The target is the Stage 0 sporulation protein A homolog from Bacillota.

Target sequence: MKLLIIDDSVFSQRMVASLIKKHLENAELYFAKDGYEGFQQYKNIKPDYTFVDLLMPTISGGELIALIKEYDSNAKIIVVSADVQKSVKDEISDYGIVAFLNKPFNDERAKYICDMMRDDSNAR

Starting minibinder sequence: GVEEDLRTLRAELERLRRASPLYGPLITRVFRELVEGRSPEGQRRIARQMIRYVRLYLEDEARKAA

Here is the predicted structure of the unmutated complex.
């Protein structure tokens, strides 16, 4: 299972990686520091799931989600963000994301989302 | 500076260890790995990211307890 993690914080990337590998031992993890790198990596890797931080300095996470969904309407996107306004949630819901996760990305949230990804993969 | 940010991080990590004894060692190891070989500015950036993470964790735990 290939996972792309798009977050501008190197610490956040490392925490997500450590916690996901604890719950999905065979996951292949890929990283991008911003939306431009994230979209290029998406096209090259064609990941099974993509984790997007909404609050990034260059291209917003919402704009990135729109680009990815336009490129691949079946993209499975997991949003990880600290403060998700209702208006932002509503816009992103129109694109059909897999889940919203509040920061911090902790062990509880990692277990939850890894179980979901495993169950979704098995259902196909 | 770096020393002030590191002092703040140590205080927050102590709070985290009391709230989650198993989670504290993971974060300490991640910090050590990320700062090795980095400039003082790079170490400051990582320390600030970690301080933000730990504070969000403690706020989240407090919310659950309410």
């Amino acid at each position: 299972m290939k996972l792309l993690i798009i977050d501008d914080s190197v610490f956040s990337q490392r925490m997500v990686a450590s916690l996901i590998k604890k719950h999905l031992e065979n996951a292949e993890l890929y990283f991008a520091k911003d939306g431009y790198e994230g979209f290029q990596q998406y096209k090259n890797i064609k990941p099974d799931y993509t984790f997007v931080d909404l609050l990034m300095p260059t291209i917003s996470g919402g704009e990135l989600i729109a680009l990815i969904k336009e490129y691949d309407s079946n993209a499975k996107i997991i949003v990880v963000s600290a403060d998700v306004q209702k208006s932002v949630k509503d816009e992103i819901s129109d694109y059909g994301i897999v889940a919203f996760l509040n920061k911090p990305f902790n062990d509880e949230r990692a277990k939850y989302i890894c179980d979901m990804m495993r169950d979704d993969s098995n259902a196909r | 500076g770096v020393e002030e940010d590191l002092r703040t991080l140590r205080a927050e990590l102590e709070r985290l260890r009391r709230a989650s004894p198993l989670y504290g060692p993971l974060i300490t190891r991640v910090f050590r790995e990320l700062v090795e070989g980095r400039s003082p500015e790079g170490q400051r950036r990582i320390a600030r990211q970690m301080i933000r993470y730990v504070r969000l964790y403690l706020e989240d735990e407090a919310r659950k307890a309410a």

Every structure and binding outcome here is a prediction from a computed model, not a measurement.

## Step 1: Leu56 to Met and Asp60 to Met

The starting design is the first reference, the best design so far against which a mutation is judged. In its third helix, Leu56 and Asp60 both become Met. Both original residues rest against target Pro104, and Asp60 also forms a salt bridge with target Arg109.

Predicted binding is about the same, so neither mutation is kept. Both methionines touch Pro104, and Met56 also reaches target Lys103, but the salt bridge is gone. The two changes may be individually neutral or may offset each other.

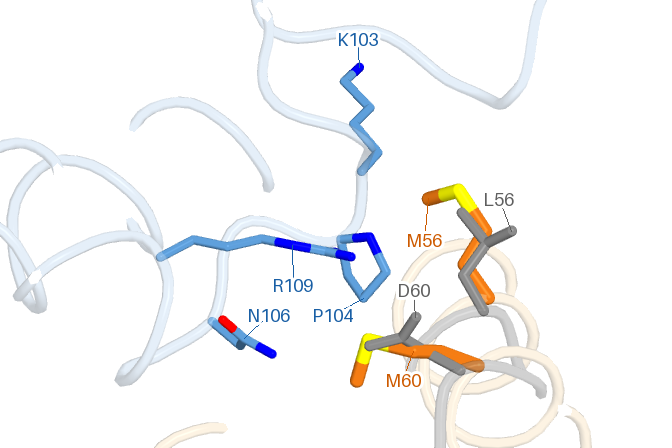
Binder Leu56 to Met and Asp60 to Met, with old side chains in gray, new ones in orange, and target Lys103, Pro104, Asn106 and Arg109 in blue. The close-ups each come from a single predicted structure, whose polar contacts are dashed; the discussion ignores those that don't recur across predictions.

## Step 2: Leu34 to Arg

Leu34, in the binder's second helix, lies against target Val10, Phe11 and Arg14. This step replaces it with Arg.

The modelled interaction gets weaker, and Leu34 stays. The variant cannot be placed reliably on the target, so its contacts are unknown. A positive charge would plausibly be unwelcome beside two nonpolar side chains and another arginine.

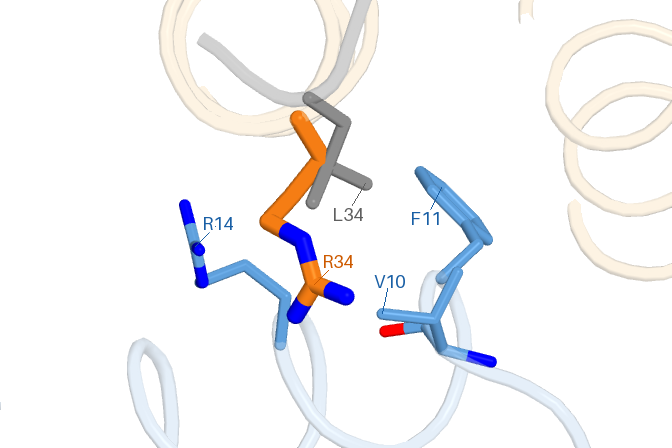
Binder Leu34 to Arg, overlaid on the reference pose, with target Val10, Phe11 and Arg14.

## Step 3: Val30 to Asp

One turn earlier on the same helix, binder Val30 becomes Asp. The valine contacts target Phe11, Arg14 and Met15.

This mutation is expected to hurt and is dropped. No dependable bound arrangement emerges. Although Asp could in principle pair with Arg14, the cost of stripping water from a carboxylate next to Phe11 and Met15 probably outweighs that attraction.

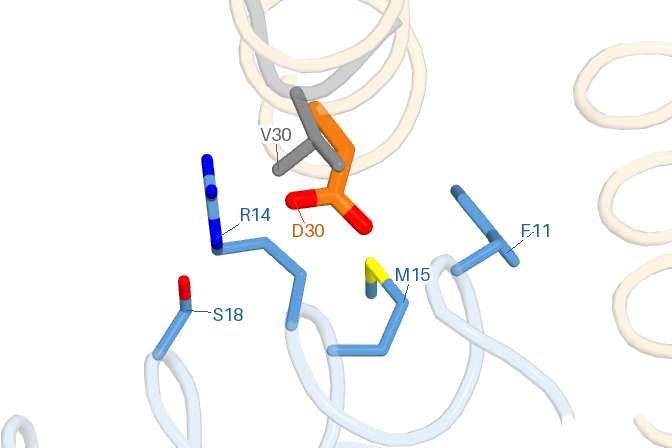
Binder Val30 to Asp, overlaid on the reference pose, with target Phe11, Arg14, Met15 and Ser18.

## Step 4: Met50 to Ala

Met50, in the binder's third helix, touches target Phe11. Mutation to Ala cuts its side chain to a methyl group.

Predicted binding is much stronger, and this variant becomes the reference. Ala50 still touches Phe11, and contacts appear elsewhere: binder Leu22 with target Asp107, binder Tyr53 with target Ser12, and binder Tyr57 with target Met15. Such widespread gains suggest that the long methionine holds the two surfaces apart, while alanine lets them settle together.

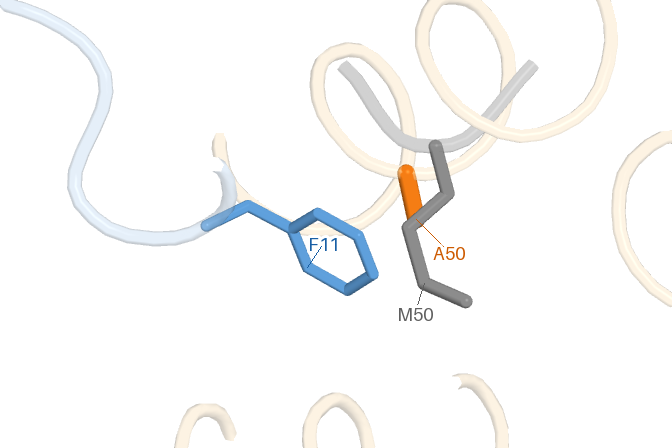
Binder Met50 to Ala beside target Phe11.

## Step 5: Ala50 to Trp

Binder Ala50, with its methyl group against target Phe11, now becomes the large aromatic Trp.

The modelled interaction gets much weaker, so the reference keeps Ala. The model finds no trustworthy placement for this variant. Aromatic rings can pack well together, but there is probably no room for an indole this close to Phe11.

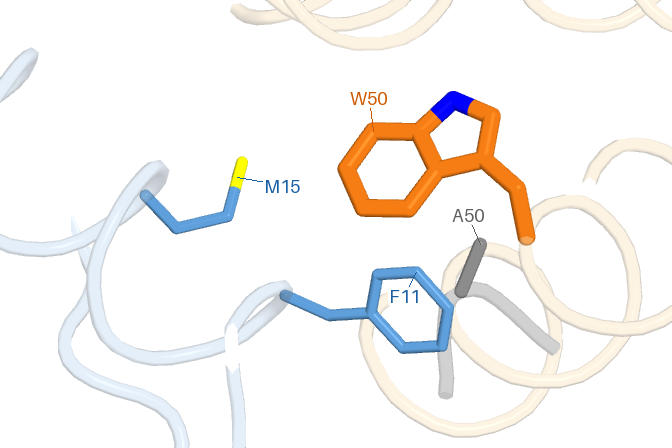
Binder Ala50 to Trp with target Phe11 and Met15.

## Step 6: Gln49 to His

Next door, binder Gln49 becomes His. The glutamine lies against target Ser9 and Phe11, hydrogen bonding to Ser9 and to the Phe11 backbone.

Predicted binding is much weaker, and Gln49 stays. His keeps the packing and the bond to Ser9, and binder Val30 gains contact with target Arg14, but the backbone hydrogen bond disappears. The shorter, stiffer side chain seems unable to reach the target's main chain as the glutamine amide does.

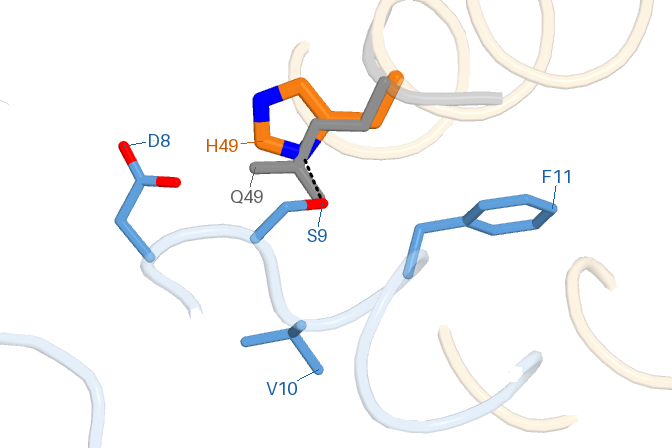
Binder Gln49 to His with target Asp8, Ser9, Val10 and Phe11.

## Step 7: Leu56 to Asp

Binder Leu56 sits against the ring of target Pro104. Here it becomes the shorter, negatively charged Asp.

The change is expected to hurt and is not carried forward. Asp56 still touches Pro104, but binder Leu22 and Tyr23 lose their contacts with target Asp107, including a hydrogen bond from Tyr23 to its backbone. A carboxylate is likely a poor partner for the nonpolar proline ring, and the mismatch may loosen this side of the interface.

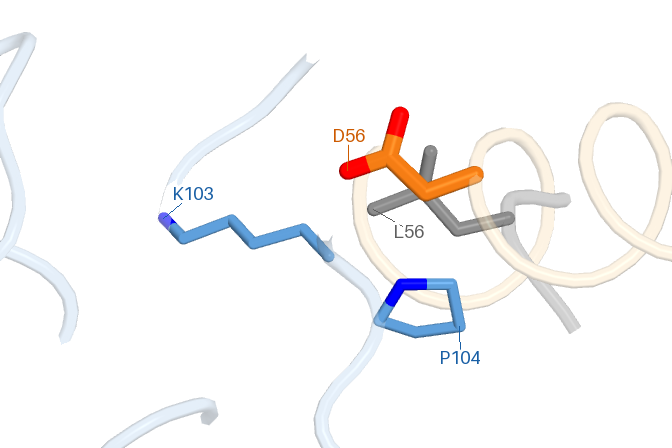
Binder Leu56 to Asp near target Lys103 and Pro104.

## Step 8: Gln49 to Leu

This step exchanges binder Gln49, which hydrogen bonds to target Ser9 and the backbone of target Phe11, for nonpolar Leu.

The modelled interaction gets much weaker, leaving the reference unchanged. How the variant would sit is uncertain, but a leucine side chain cannot form hydrogen bonds. Together with the His result, this suggests that the position needs both a polar tip and enough reach to deliver it.

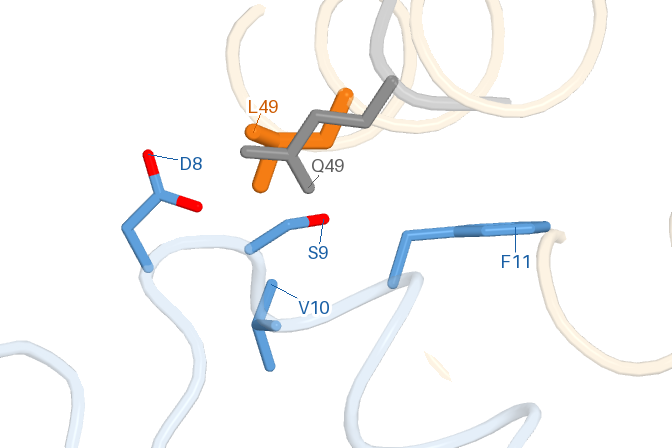
Binder Gln49 to Leu with target Asp8, Ser9, Val10 and Phe11.

## Step 9: Asp60 to Glu

Binder Asp60 is lengthened to Glu. In the current reference, it touches target Pro104, hydrogen bonds to target Asn106 and forms a salt bridge with target Arg109.

Predicted binding is essentially unchanged, and Asp60 remains. Glu keeps the Pro104 contact and the salt bridge but loses the bond to Asn106, while binder Leu56 picks up target Lys103. As step 1 also suggests, this position appears tolerant.

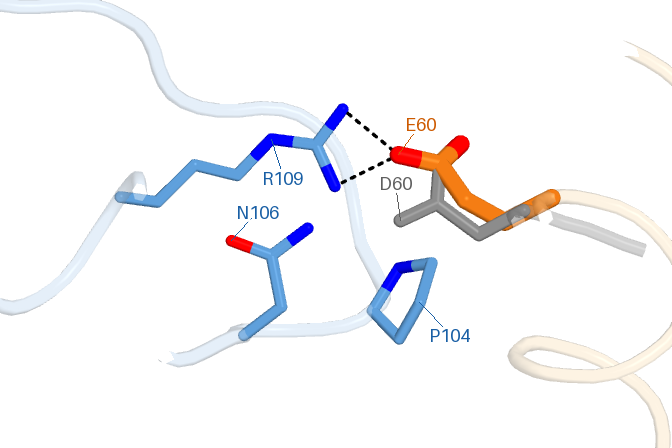
Binder Asp60 to Glu with target Pro104, Asn106 and Arg109.

## Step 10: Asp5 to Glu and Ile27 to Ala

Two binder mutations come together. Asp5, in the first helix and without lasting target contact, becomes Glu. Ile27, in the second helix against target Phe11 and Met15, becomes Ala.

The pair is expected to help, and both enter the reference. Glu5 makes no stable target contact either, and Ala27 keeps only Met15. Binder Val30 gains target Arg14, and binder Tyr53 gains target Lys103. Meanwhile, binder Glu33 loses its salbridge partner Arg14, and binder Gln49 loses its bond to target Ser9 and its packing against Phe11. Reduced crowding at position 27 is a plausible explanation, but neither mutation is tested alone.

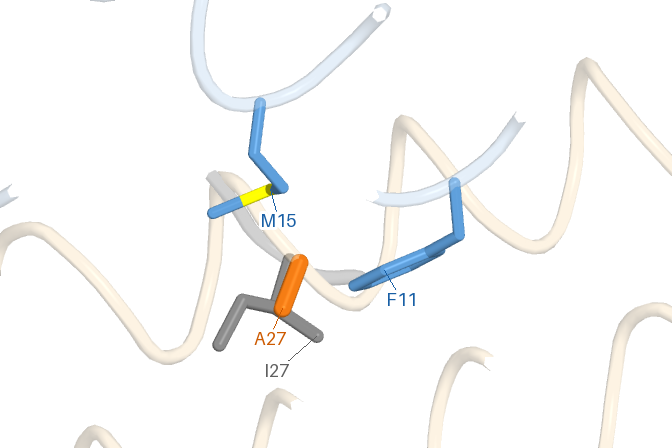
Binder Ile27 to Ala with target Phe11 and Met15.

## Step 11: Ala50 to Leu

Binder Ala50, still in contact with target Phe11, becomes the branched, hydrophobic Leu.

Predicted binding is much weaker, so Ala is retained. Leu50 touches Phe11 too, but binder Tyr53 loses target Ser12 and Lys103, and binder Tyr57 loses target Met15. This partly reverses the gains of step 4, as though the added bulk props the third helix away from the target.

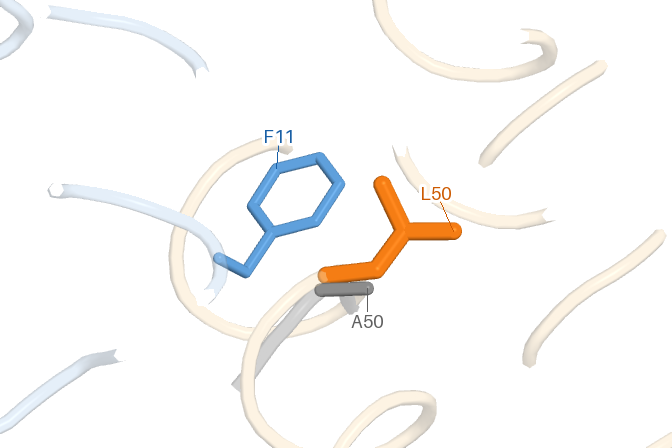
Binder Ala50 to Leu beside target Phe11.

## Step 12: Tyr53 to Asp

Tyr53, in the binder's third helix, spreads across target Phe11, Ser12, Lys103 and Pro104. It is replaced by Asp.

The modelled interaction gets stronger, making this the new reference. Asp53 touches only Phe11, while binder Tyr57 gains packing against target Phe105. No salt bridge appears, and the contacts do not fully explain the result. Removing a large ring may let the next turn of the helix fit more closely.

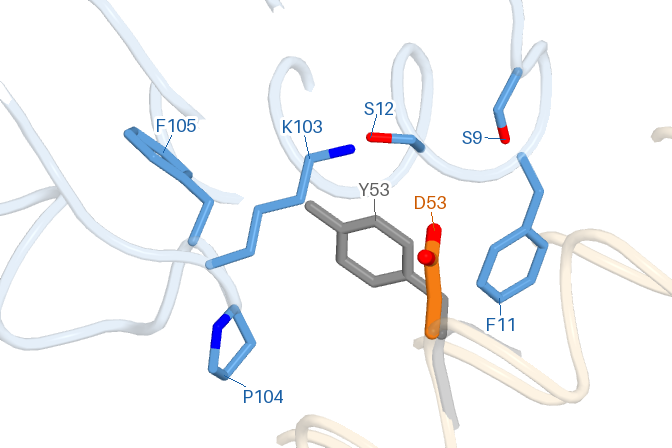
Binder Tyr53 to Asp with target Ser9, Phe11, Ser12, Lys103, Pro104 and Phe105.

## Step 13: Asp53 to Phe

Binder Asp53, whose partner is target Phe11, now becomes Phe.

This is expected to hurt considerably, and Asp53 stays. Phe53 touches target Phe11 and Ser12, but binder Tyr23 loses contact with target Leu19. Both aromatic residues tried here fare worse than Asp, which points to a preference for small size, negative charge or both.

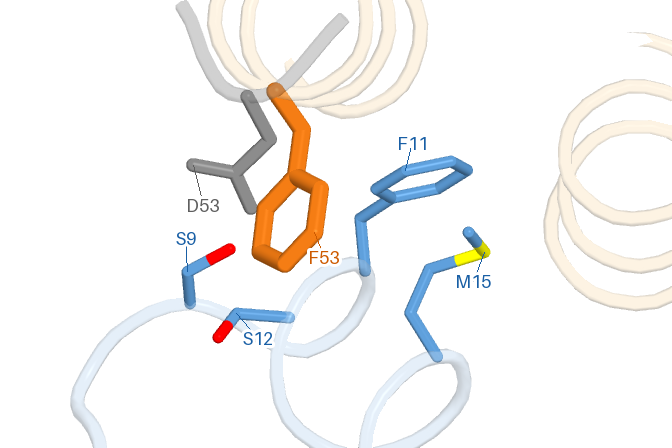
Binder Asp53 to Phe with target Ser9, Phe11, Ser12 and Met15.

## Step 14: Leu34 to Phe

Binder Leu34, nestled against target Val10, Phe11 and Arg14, becomes Phe, another hydrophobic residue.

Predicted binding is much weaker, and the mutation is dropped. Phe34 keeps Val10 and Arg14 but misses Phe11, which binder Ala27 now touches. Binder Gln49 shifts its hydrogen bonding from the Val10 backbone to target Asp8, binder Ile46 loses Val10, and binder Tyr57 loses target Asn106. The flat ring appears to displace the binder, so shape probably matters here as well as hydrophobicity.

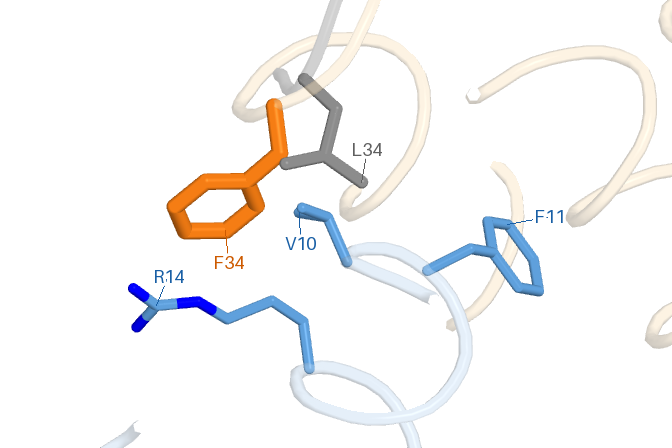
Binder Leu34 to Phe with target Val10, Phe11 and Arg14.

## Step 15: Ala50 to Met

Binder Ala50, facing target Phe11, returns to Met, this time with Ala27 and Asp53 in place.

The modelled interaction gets much weaker, and the reference keeps Ala50. Met still contacts Phe11. Binder Ala27 gains Phe11, and binder Gln49 and Asp53 form hydrogen bonds to the target's Asp8 backbone and Ser9, respectively. However, binder Val30 loses target Met15, binder Leu34 loses target Arg14, and binder Ile46 loses target Val10. Again, bulk at position 50 seems to disturb the surrounding packing.

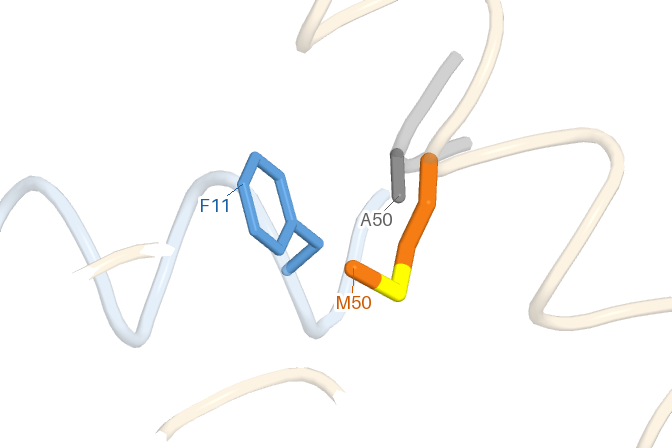
Binder Ala50 to Met beside target Phe11.

## Step 16: Arg52 to Lys

Arg52, in the binder's third helix, only grazes target Ser9. Mutation to Lys preserves its positive charge.

Predicted binding stays about level, so Arg52 remains. Lys52 makes no persistent contact with the target, and a residue this peripheral probably contributes little in either form.

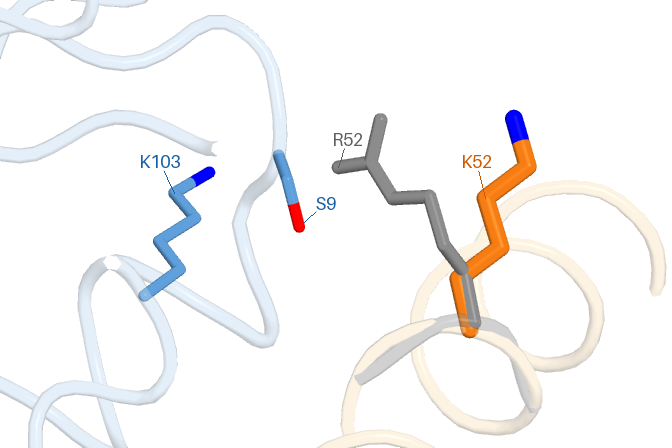
Binder Arg52 to Lys near target Ser9 and Lys103.

## Step 17: Leu56 to Lys

Binder Leu56, resting on target Pro104, becomes the positively charged Lys.

The mutation is expected to hurt greatly and is not kept. Lys56 has no steady hold on the target, and binder Lys64 loses its salt bridge with target Glu108. Both charges fare poorly at position 56, whereas Met is tolerated in the pair from step 1, so Pro104 likely needs a nonpolar partner.

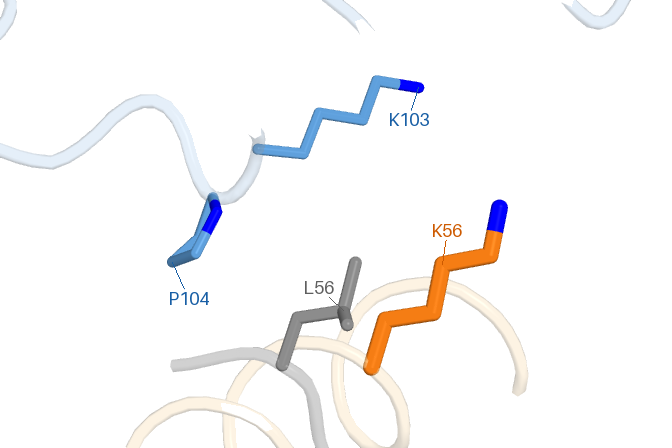
Binder Leu56 to Lys near target Lys103 and Pro104.

## What the target favors

The best design overall is the reference from step 12, carrying Asp5 to Glu, Ile27 to Ala, Met50 to Ala and Tyr53 to Asp. Its predicted binding is much stronger than that of the start, and its interface is modelled with confidence.

Final sequence: GVEEELRTLRAELERLRRASPLYGPLATRVFRELVEGRSPEGQRRIARQAIRDVRLYLEDEARKAA

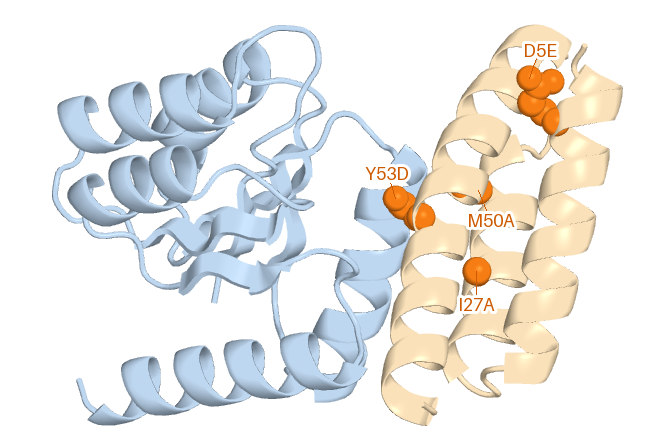
The final complex, with the target in pale blue, the binder in pale orange and side chains that differ from the start as orange spheres.

The predictions favor a close, largely nonpolar fit around target Val10, Phe11, Met15 and Leu19, supplied by binder Leu26, Ala27, Val30, Leu34, Ile46 and Ala50. Above all, they favor leaving room for Phe11. Ala at binder position 50 far outperforms Met, Leu and Trp, and Asp at 53 outperforms Tyr and Phe. Ala27 fits this pattern, though its own effect is not isolated. Nearby, binder position 49 favors Gln, whose flexible amide can hydrogen bond to the target backbone.

Along the target stretch from Pro104 to Glu108, the predictions favor a nonpolar residue such as Leu at binder position 56. Binder Tyr23 and Tyr57 add packing and backbone hydrogen bonds, and binder Lys64 adds a salt bridge, though these three are never varied. Binder positions 52 and 60 tolerate the substitutions tried.

For stronger predicted binding, the changes to avoid in the binder are charge at positions 30, 34 and 56, aromatic rings at 34 and 53, loss of the amide at 49, and added bulk at 50.